Interviewer: The target is an MraZ domain-containing protein from Phycisphaerae.

Target sequence: MKFFGEVANQPVDPKGRLTIPKQFRAGLEEESQIFLHKYQLEVLRLVPFSTLKKEAKKYKKRAKARHLAREEFFRTFTPVTLDSQGRLLIPGVLRESYVSGDKVFVSGLGDYIKLYFNTSVEEIPDGKEHLDQIDSSA

Starting minibinder sequence: MTPEEKRERAARLLAAMDRDQAEFEAASRRDRDGAEDRAGRRFQEHLFEFLELFDEEELAQISDEEIRELRARARRLEQ

Predicted starting complex, target first:
């Protein structure tokens, strides 16, 4: 697990570009591919390929048992690139539905990152902070 | 399919995904009608095919280093 800590009030520019906090960049840069994932209204996940492979494995088993179309899982992921300044662009297909306002709350959850665009939503996993994120290295 | 044939097809799928992503990102910057959506769908289809190429045990064993090696192989094959 490689993403820990939280950064509030990270700015998002009008075109949907945001800077990823420095503590998360190395873990993303070492991955062969990273994705944005449609998680919830105004919440995206930033998911490395290593995590996607684990989740795809779980989904393949569930979809097979329930005779679901497996390709639907992958339709919730879009590719994204971290530029040399640690920034990423939220694709146009996601901006209207997920980007609200000019701030993002960035939370590391071990194997992936959550991007909360509704900062009035205090859905920080406070129950998990006592175990995994008591470490002051945020 | 032999392990070598899987590696070869995997390399070609990764190259296709890289092209799809480049087109997706270019279309996203230009905000052209439907081009972003089409490139995104092609990327997702190639990603699906790549992940379906491997059974569950094989998929768990593919490292990021192996992915980078397959990408390097694909680039040499295109020369």
């Amino acid at each position: 697990m490689k993403f820990f800590g939280e950064v509030a009030n990270q700015p998002v520019d009008p075109k949907g570009r945001l800077t990823i906090p420095k503590q998360f960049r190395a873990g993303l840069e070492e991955e062969s591919q990273i994705f944005l994932h449609k998680y919830q209204l105004e919440v995206l996940r930033l998911v490395p390929f290593s995590t996607l492979k684990k989740e795809a494995k779980k989904y393949k088993k569930r979809a097979k048992a329930r005779h679901l179309a497996r390709e639907e899982f992958f339709r919730t992921f879009t590719p994204v690139t971290l530029d040399s300044q640690g920034r990423l662009l939220i694709p146009g297909v996601l901006r209207e539905s997920y980007v609200s306002g000019d701030k993002v709350f960035v939370s590391g959850l071990g194997d992936y990152i959550k991007l909360y665009f509704n900062t009035s939503v205090e859905e920080i996993p406070d129950g998990k902070e006592h175990l995994d994120q008591i470490d002051s290295s945020a | 399919m032999t392990p070598e044939e899987k590696r070869e097809r995997a390399a070609r799928l990764l190259a296709a995904m890289d092209r799809d992503q480049a087109e997706f990102e270019a279309a996203s910057r230009r905000d052209r009608d439907g081009a972003e959506d089409r490139a995104g769908r092609r990327f997702q289809e190639h990603l699906f095919e790549f992940l379906e190429l491997f059974d569950e045990e094989e998929l768990a064993q593919i490292s990021d280093e192996e992915i980078r090696e397959l990408r390097a192989r694909a680039r040499r094959l295109e020369q």

Designer: All structures and binding outcomes here are computed rather than measured.

Interviewer: Tell me what changing the binder's L to A at position 47 and F to H at position 48 does to affinity for the target.

Designer: Lowers it sharply, in the prediction. In the starting design, these helix 2 residues sit against a largely hydrophobic target patch: L47 against F35, F49, L52 and F74, and F48 against R70 and F74. The mutant has no reliable docking position. Lost hydrophobic contact is a plausible cause, though this pair cannot separate the changes.

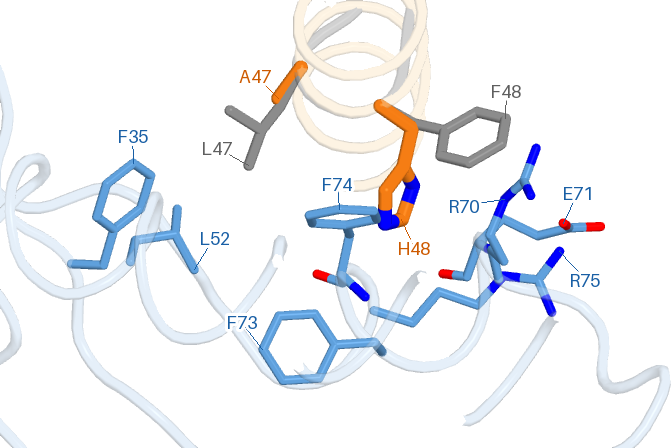
L to A at 47 and F to H at 48, overlaid on the earlier pose near target F35, L52, R70 and F74, with old side chains gray, new ones orange and target residues blue. Each close-up shows one of several predicted models, with close polar atoms joined by dashes; the discussion ignores those that don't recur across predictions.

Interviewer: After Q to H at position 21, does the binder bind more or less avidly?

Designer: Less avidly, the model suggests. Q21, in helix 1, hydrogen-bonds to target Q33 and T81 and rests on P79. Histidine touches P79 and V80 but loses those bonds, perhaps because its ring cannot reach as the flexible amide does.

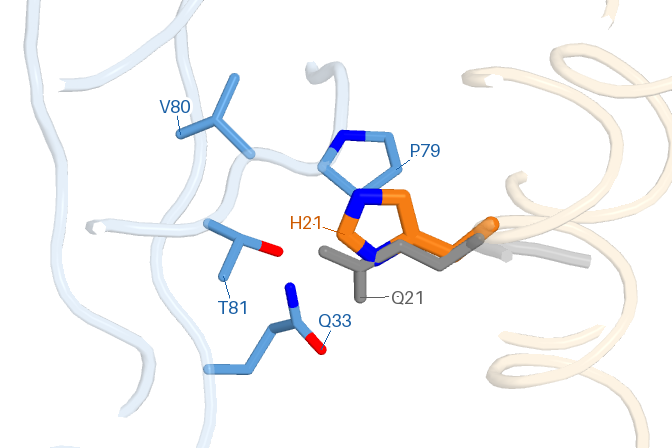
Q to H at 21, with target Q33, P79, V80 and T81.

Interviewer: With P to R at position 3, is binding tightened or loosened?

Designer: Neither, as predicted. Neither side chain makes lasting target contact from this spot in helix 1. Backbone bonds from binder L51 and F54 to target K60 drop out without apparent cost. The starting design stays the best so far.

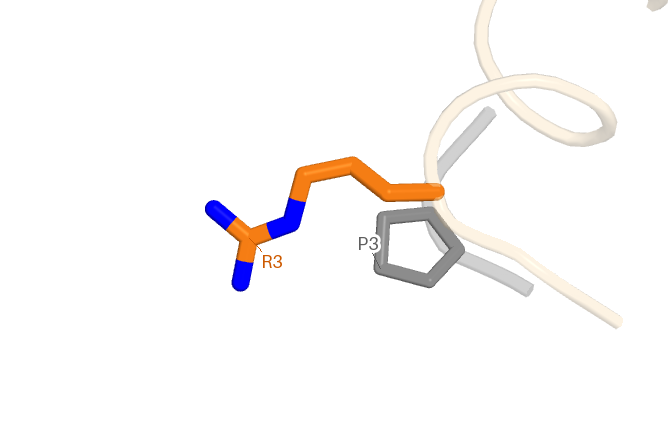
P to R at 3, with no target residue near enough to draw.

Interviewer: Is binding enhanced by R to Y at position 68?

Designer: No, predicted binding is diminished. From helix 4, R68 hydrogen-bonds to the backbone of target E30. Tyrosine bonds to the backbone of E31 instead and lies against S32. A long, positive side chain may suit this acidic stretch better.

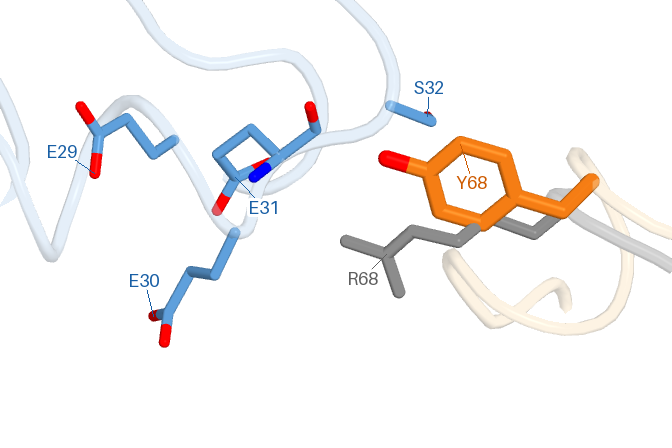
R to Y at 68, with target E30, E31 and S32.

Interviewer: What do E to D at position 56 and R to L at position 68 do to affinity?

Designer: Lower it, by the prediction. In helix 3, E56 lies against target K57 and K61; aspartate keeps K57 and forms a salt bridge with K60. Leucine at 68 loses the bond to target E30 and finds no stable replacement. That echoes the tyrosine result, though either change could contribute.

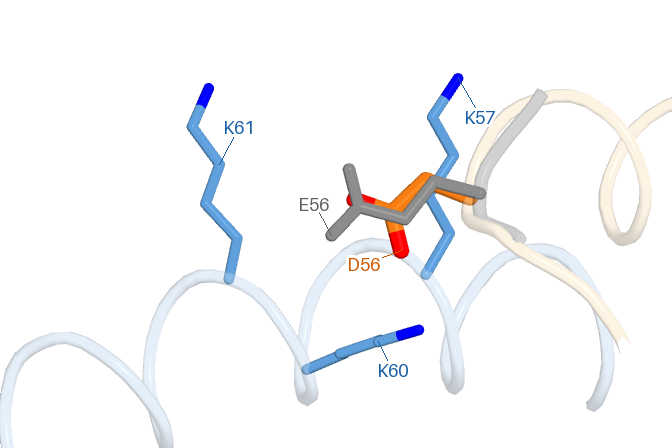
E to D at 56, with target K57, K60 and K61.

Interviewer: After F to I at position 43 and A to D at position 60, is binding more or less avid?

Designer: Far less avid, the model says. F43, in helix 2, nestles against target F35 and P79, while A60, in helix 3, only grazes target K57. No dependable complex emerges for the mutant. Isoleucine may fill the aromatic ring's space poorly, but that is an inference from a double change.

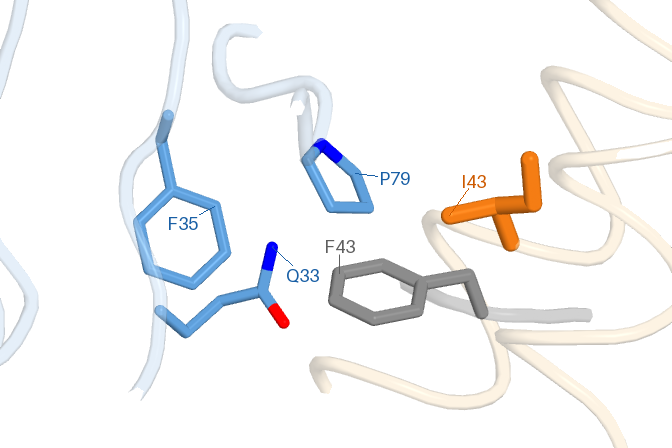
F to I at 43, with target Q33, F35 and P79.

Interviewer: With E to N at position 25, is binding tightened or loosened?

Designer: Greatly loosened, in the prediction. E25, in helix 1, hydrogen-bonds to target T81, which the shorter, neutral asparagine hardly reaches. Binder D64 also stops resting against target E31 and S32. Reach probably matters, although these losses may not explain so large a drop.

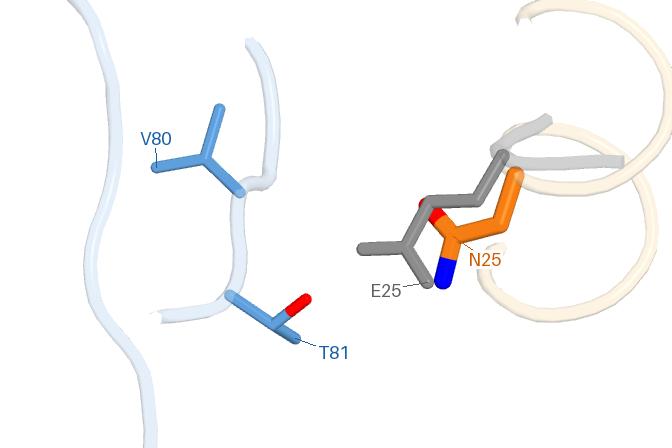
E to N at 25, with target V80 and T81.

Interviewer: Is binding enhanced by E to F at position 25 with F to K at position 48?

Designer: No, it is predicted to diminish. F25 lies across target P79, V80 and T81, but cannot supply glutamate's hydrogen bond. K48 keeps contact with target F74 and loses R70, whose positive charge it shares. Either could be responsible.

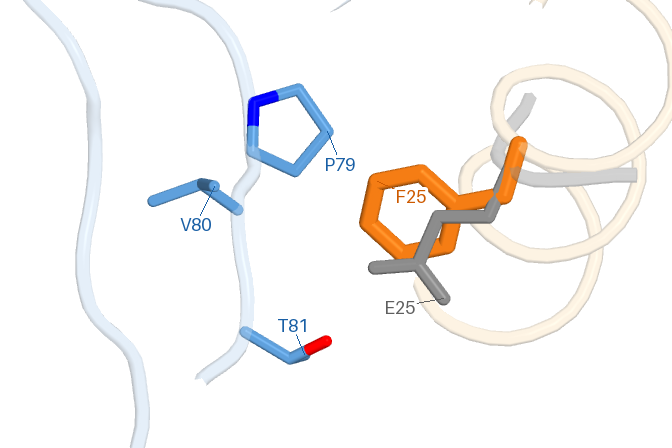
E to F at 25, with target P79, V80 and T81.

Interviewer: Tell me what F to R at position 24 does to affinity.

Designer: Lowers the predicted affinity steeply. F24, in helix 1, covers target T78, P79, P91 and V93. With arginine, the binder's placement becomes uncertain. This mostly nonpolar surface probably offers little compensation for burying a charge.

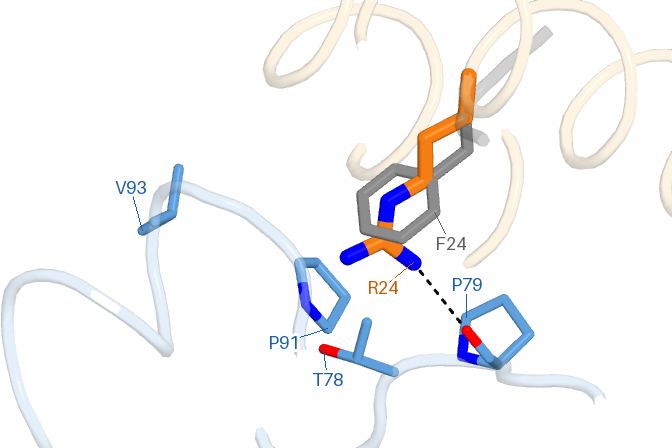
F to R at 24, with target T78, P79, P91 and V93.

Interviewer: After E to N at position 52 and F to A at position 54, does it bind more or less avidly?

Designer: Less avidly, as modelled. E52, in helix 2, trades its salt bridge with target K60 for asparagine's hydrogen bond to R70. Position 54, in the following loop, loses its backbone bond to K60, as does binder L51. Those backbone bonds vanished harmlessly before, so the lost charge or lost ring may matter more. We still have the starting design.

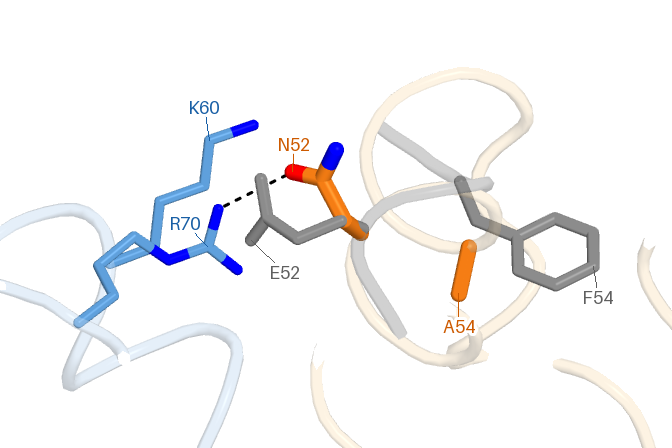
E to N at 52 and F to A at 54, with target K60 and R70.

Interviewer: With L to F at position 51, is binding tightened or loosened?

Designer: Tightened, going by the prediction. L51, in helix 2, touches target F49 and F74. Phenylalanine keeps both and also reaches L52, K53 and A56, although binder F50 loses touch with target F49. The larger ring seems to fill this hydrophobic hollow more completely. This mutant becomes the best design so far.

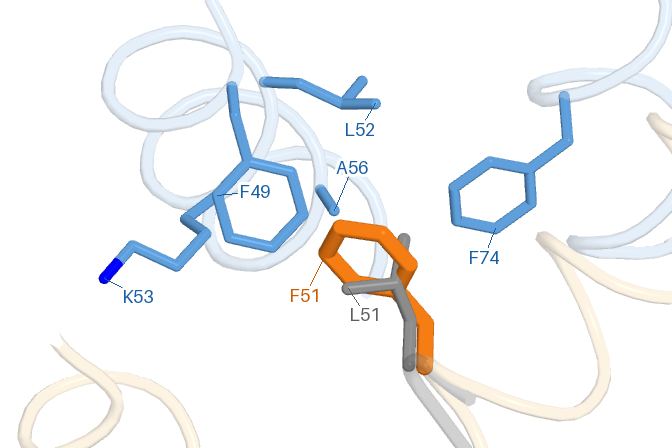
L to F at 51, with target F49, L52, K53, A56 and F74.

Interviewer: Is that design's binding enhanced by D to R at position 37 with A to D at position 60?

Designer: Yes, predicted binding is enhanced, and both changes carry forward. Position 37, in helix 2, only skims target V93 with either residue. Where A60 brushed target K53, aspartate forms a salt bridge with K57. Elsewhere, binder D31 pairs with target R95, and binder S28 bonds to the backbone of G92. Better charge matching is plausible, but neither change is tested alone. D60's presence here does make I43 the likelier cause of that earlier loss.

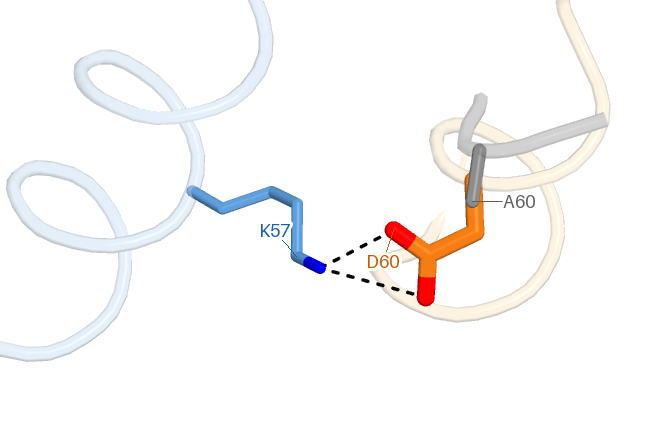
A to D at 60, with target K57.

Interviewer: What does F to V at position 24 do to affinity?

Designer: Lowers it, the model says. Valine fails to hold the ring's contacts with target P79, P91 and V93. Binder D31 also loses its bridge to target R95, and binder D33 comes near the like-charged target E96. Taken with arginine, this suggests the site needs both bulk and nonpolar character.

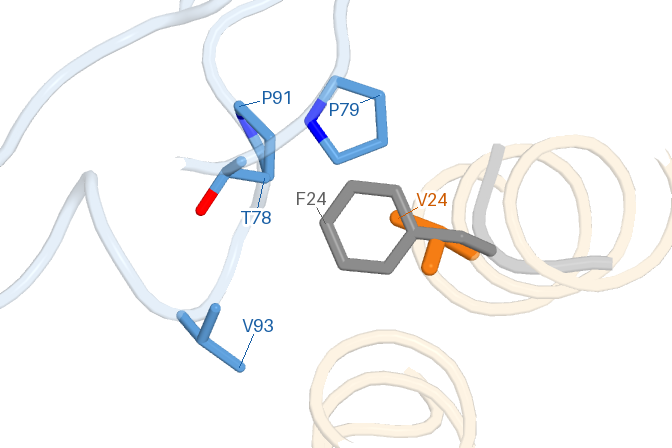
F to V at 24, with target T78, P79, P91 and V93.

Interviewer: After E to K at position 25 and F to G at position 51, is binding more or less avid?

Designer: Much less avid, as computed. Lysine still hydrogen-bonds to target T81, but loses the bond glutamate makes to its backbone. Glycine keeps the backbone bond to target K60 while giving up all the ring's packing, and may destabilize the helix. The emptied hollow is a likely cause, but position 25 is sensitive too.

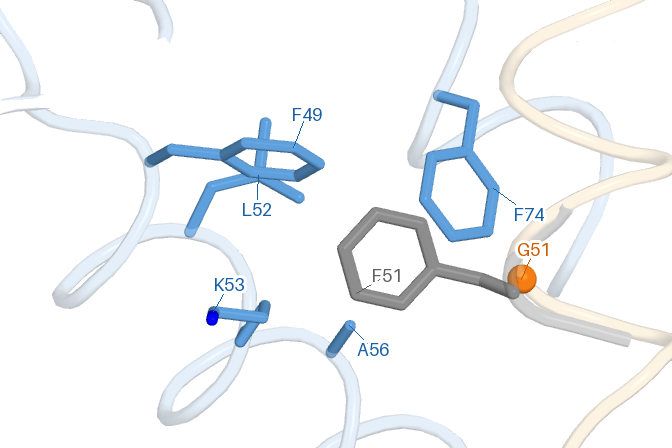
F to G at 51, with target F49, L52, K53, A56 and F74.

Interviewer: With F to M at position 48, is binding tightened or loosened?

Designer: Seemingly neither, in the model. F48 now lies against target H67, R70, E71 and F74, and methionine keeps all but H67. A flexible nonpolar chain apparently serves about as well. F48 stays.

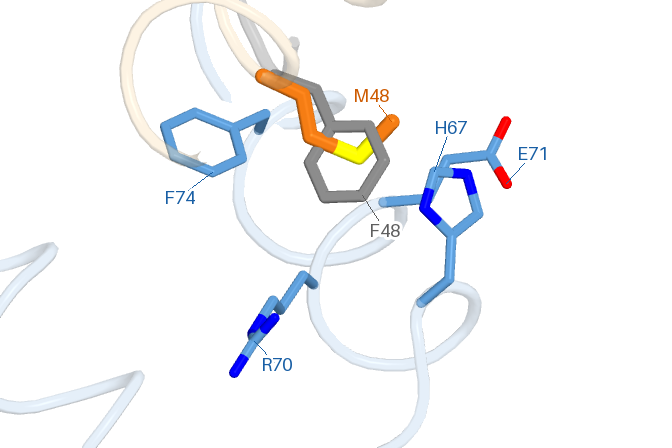
F to M at 48, with target H67, R70, E71 and F74.

Interviewer: Is binding enhanced by D to N at position 64?

Designer: Yes, enhanced, according to the prediction. D64, in helix 4, hydrogen-bonds to target S32 but sits close to the negative E31. Asparagine keeps the S32 bonds and adds one to E31. With almost the same shape, it probably turns repulsion into attraction. This is now the best design so far.

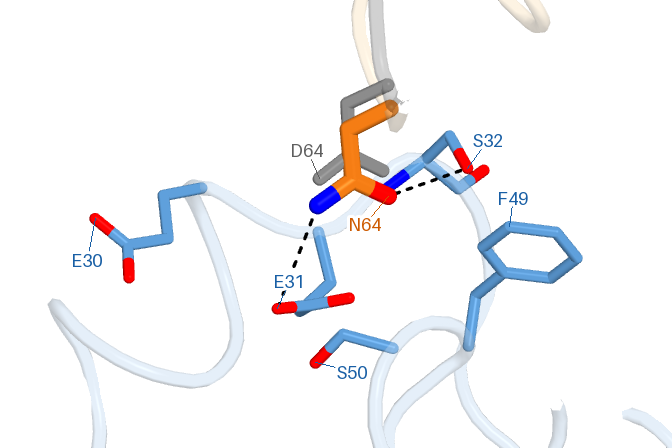
D to N at 64, with target E30, E31 and S32.

Interviewer: Tell me what E to D at position 56 does to affinity on its own.

Designer: Leaves the predicted affinity about the same, so E56 stays. Aspartate keeps contact with target K57 and gains a salt bridge with K60, but binder F51 and F54 lose their backbone bonds to that lysine. These effects may cancel. The result also points toward L68 as the cost in the earlier pair.

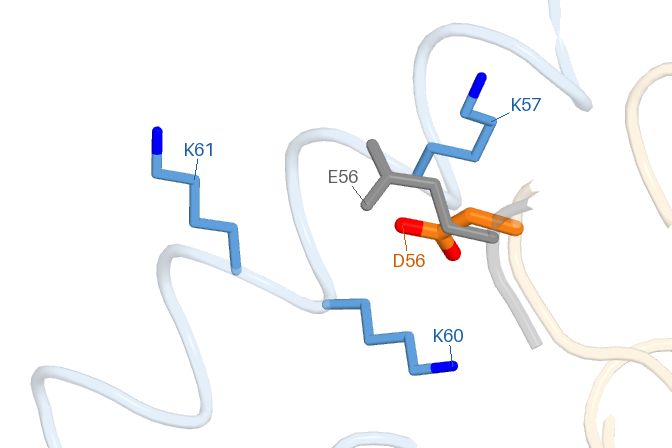
E to D at 56, with target K57, K60 and K61.

Interviewer: After F to Y at position 48, does it bind more or less avidly?

Designer: Apparently neither; modelled binding looks unchanged. Tyrosine holds target R70, E71 and F74 and lets go of H67. Its hydroxyl gains no hydrogen bond, and F48 is kept.

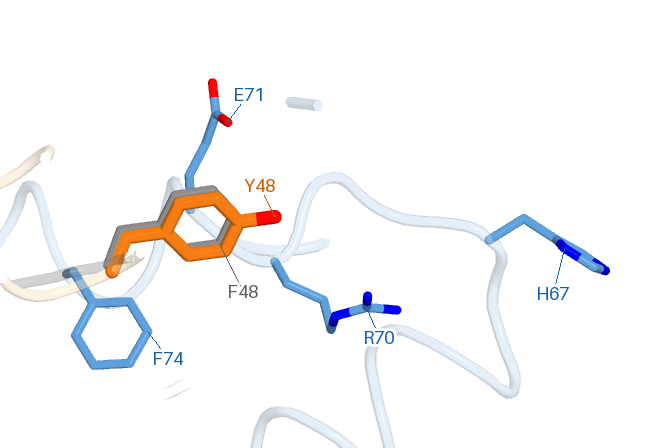
F to Y at 48, with target H67, R70, E71 and F74.

Interviewer: With F to H at position 48, is binding tightened or loosened?

Designer: Neither, by the look of the prediction. Histidine likewise keeps target R70, E71 and F74 without H67. This tolerance suggests that A47 drove the large loss in the first mutant, although the surrounding design now differs.

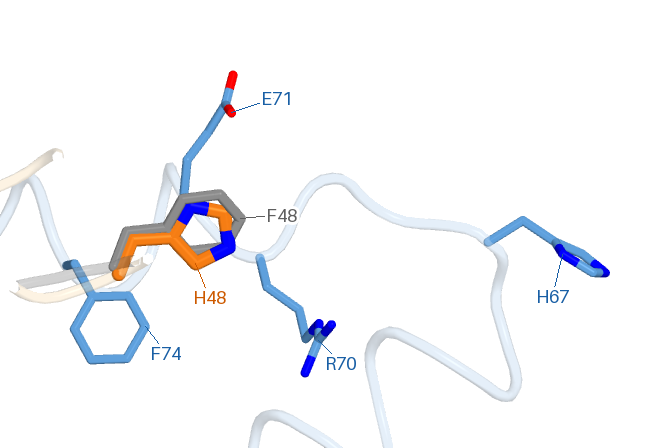
F to H at 48, with target H67, R70, E71 and F74.

Interviewer: Which design is best overall?

Designer: The one carrying D to R at position 37, L to F at 51, A to D at 60 and D to N at 64. It is predicted to bind far better than the start, with a confidently modelled interface.

Final sequence: MTPEEKRERAARLLAAMDRDQAEFEAASRRDRDGAERRAGRRFQEHLFEFFELFDEEELDQISNEEIRELRARARRLEQ

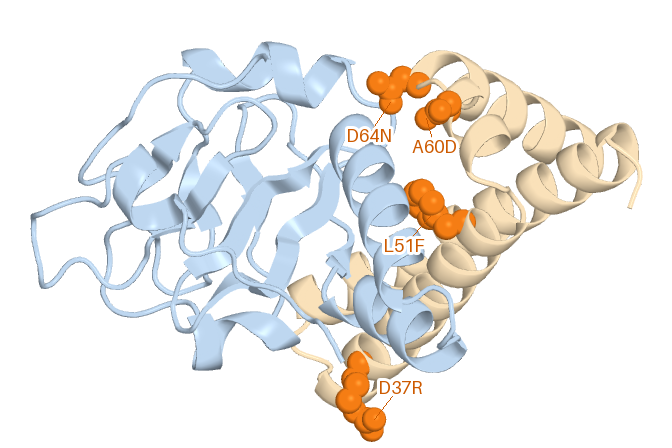
The final complex, target pale blue and binder pale orange, with side chains that differ from the start as orange spheres.

Interviewer: What does this target want from a binder?

Designer: The predictions favor large nonpolar side chains on its hydrophobic patches: binder F24 over target P79, P91 and V93, and binder F51 in the hollow between target F49 and F74. Binder F43 and L47, beside target F35, look important too, though that evidence comes from paired changes. Position 48 is more forgiving, accepting methionine, tyrosine or histidine.

Around those patches, they favor polar groups with suitable reach and charge: binder Q21 and E25 toward target T81, binder R68 toward the backbone of target E30, and a neutral amide at 64 beside target E31. Acidic residues facing the target's lysines, such as D60 near K57, seem to fit, though an added salt bridge does not guarantee a predicted gain. They argue against shrinking the hydrophobic anchors, putting a charge at 24, trading away the hydrogen bonds at 21 and 25, and placing an acid next to target E31.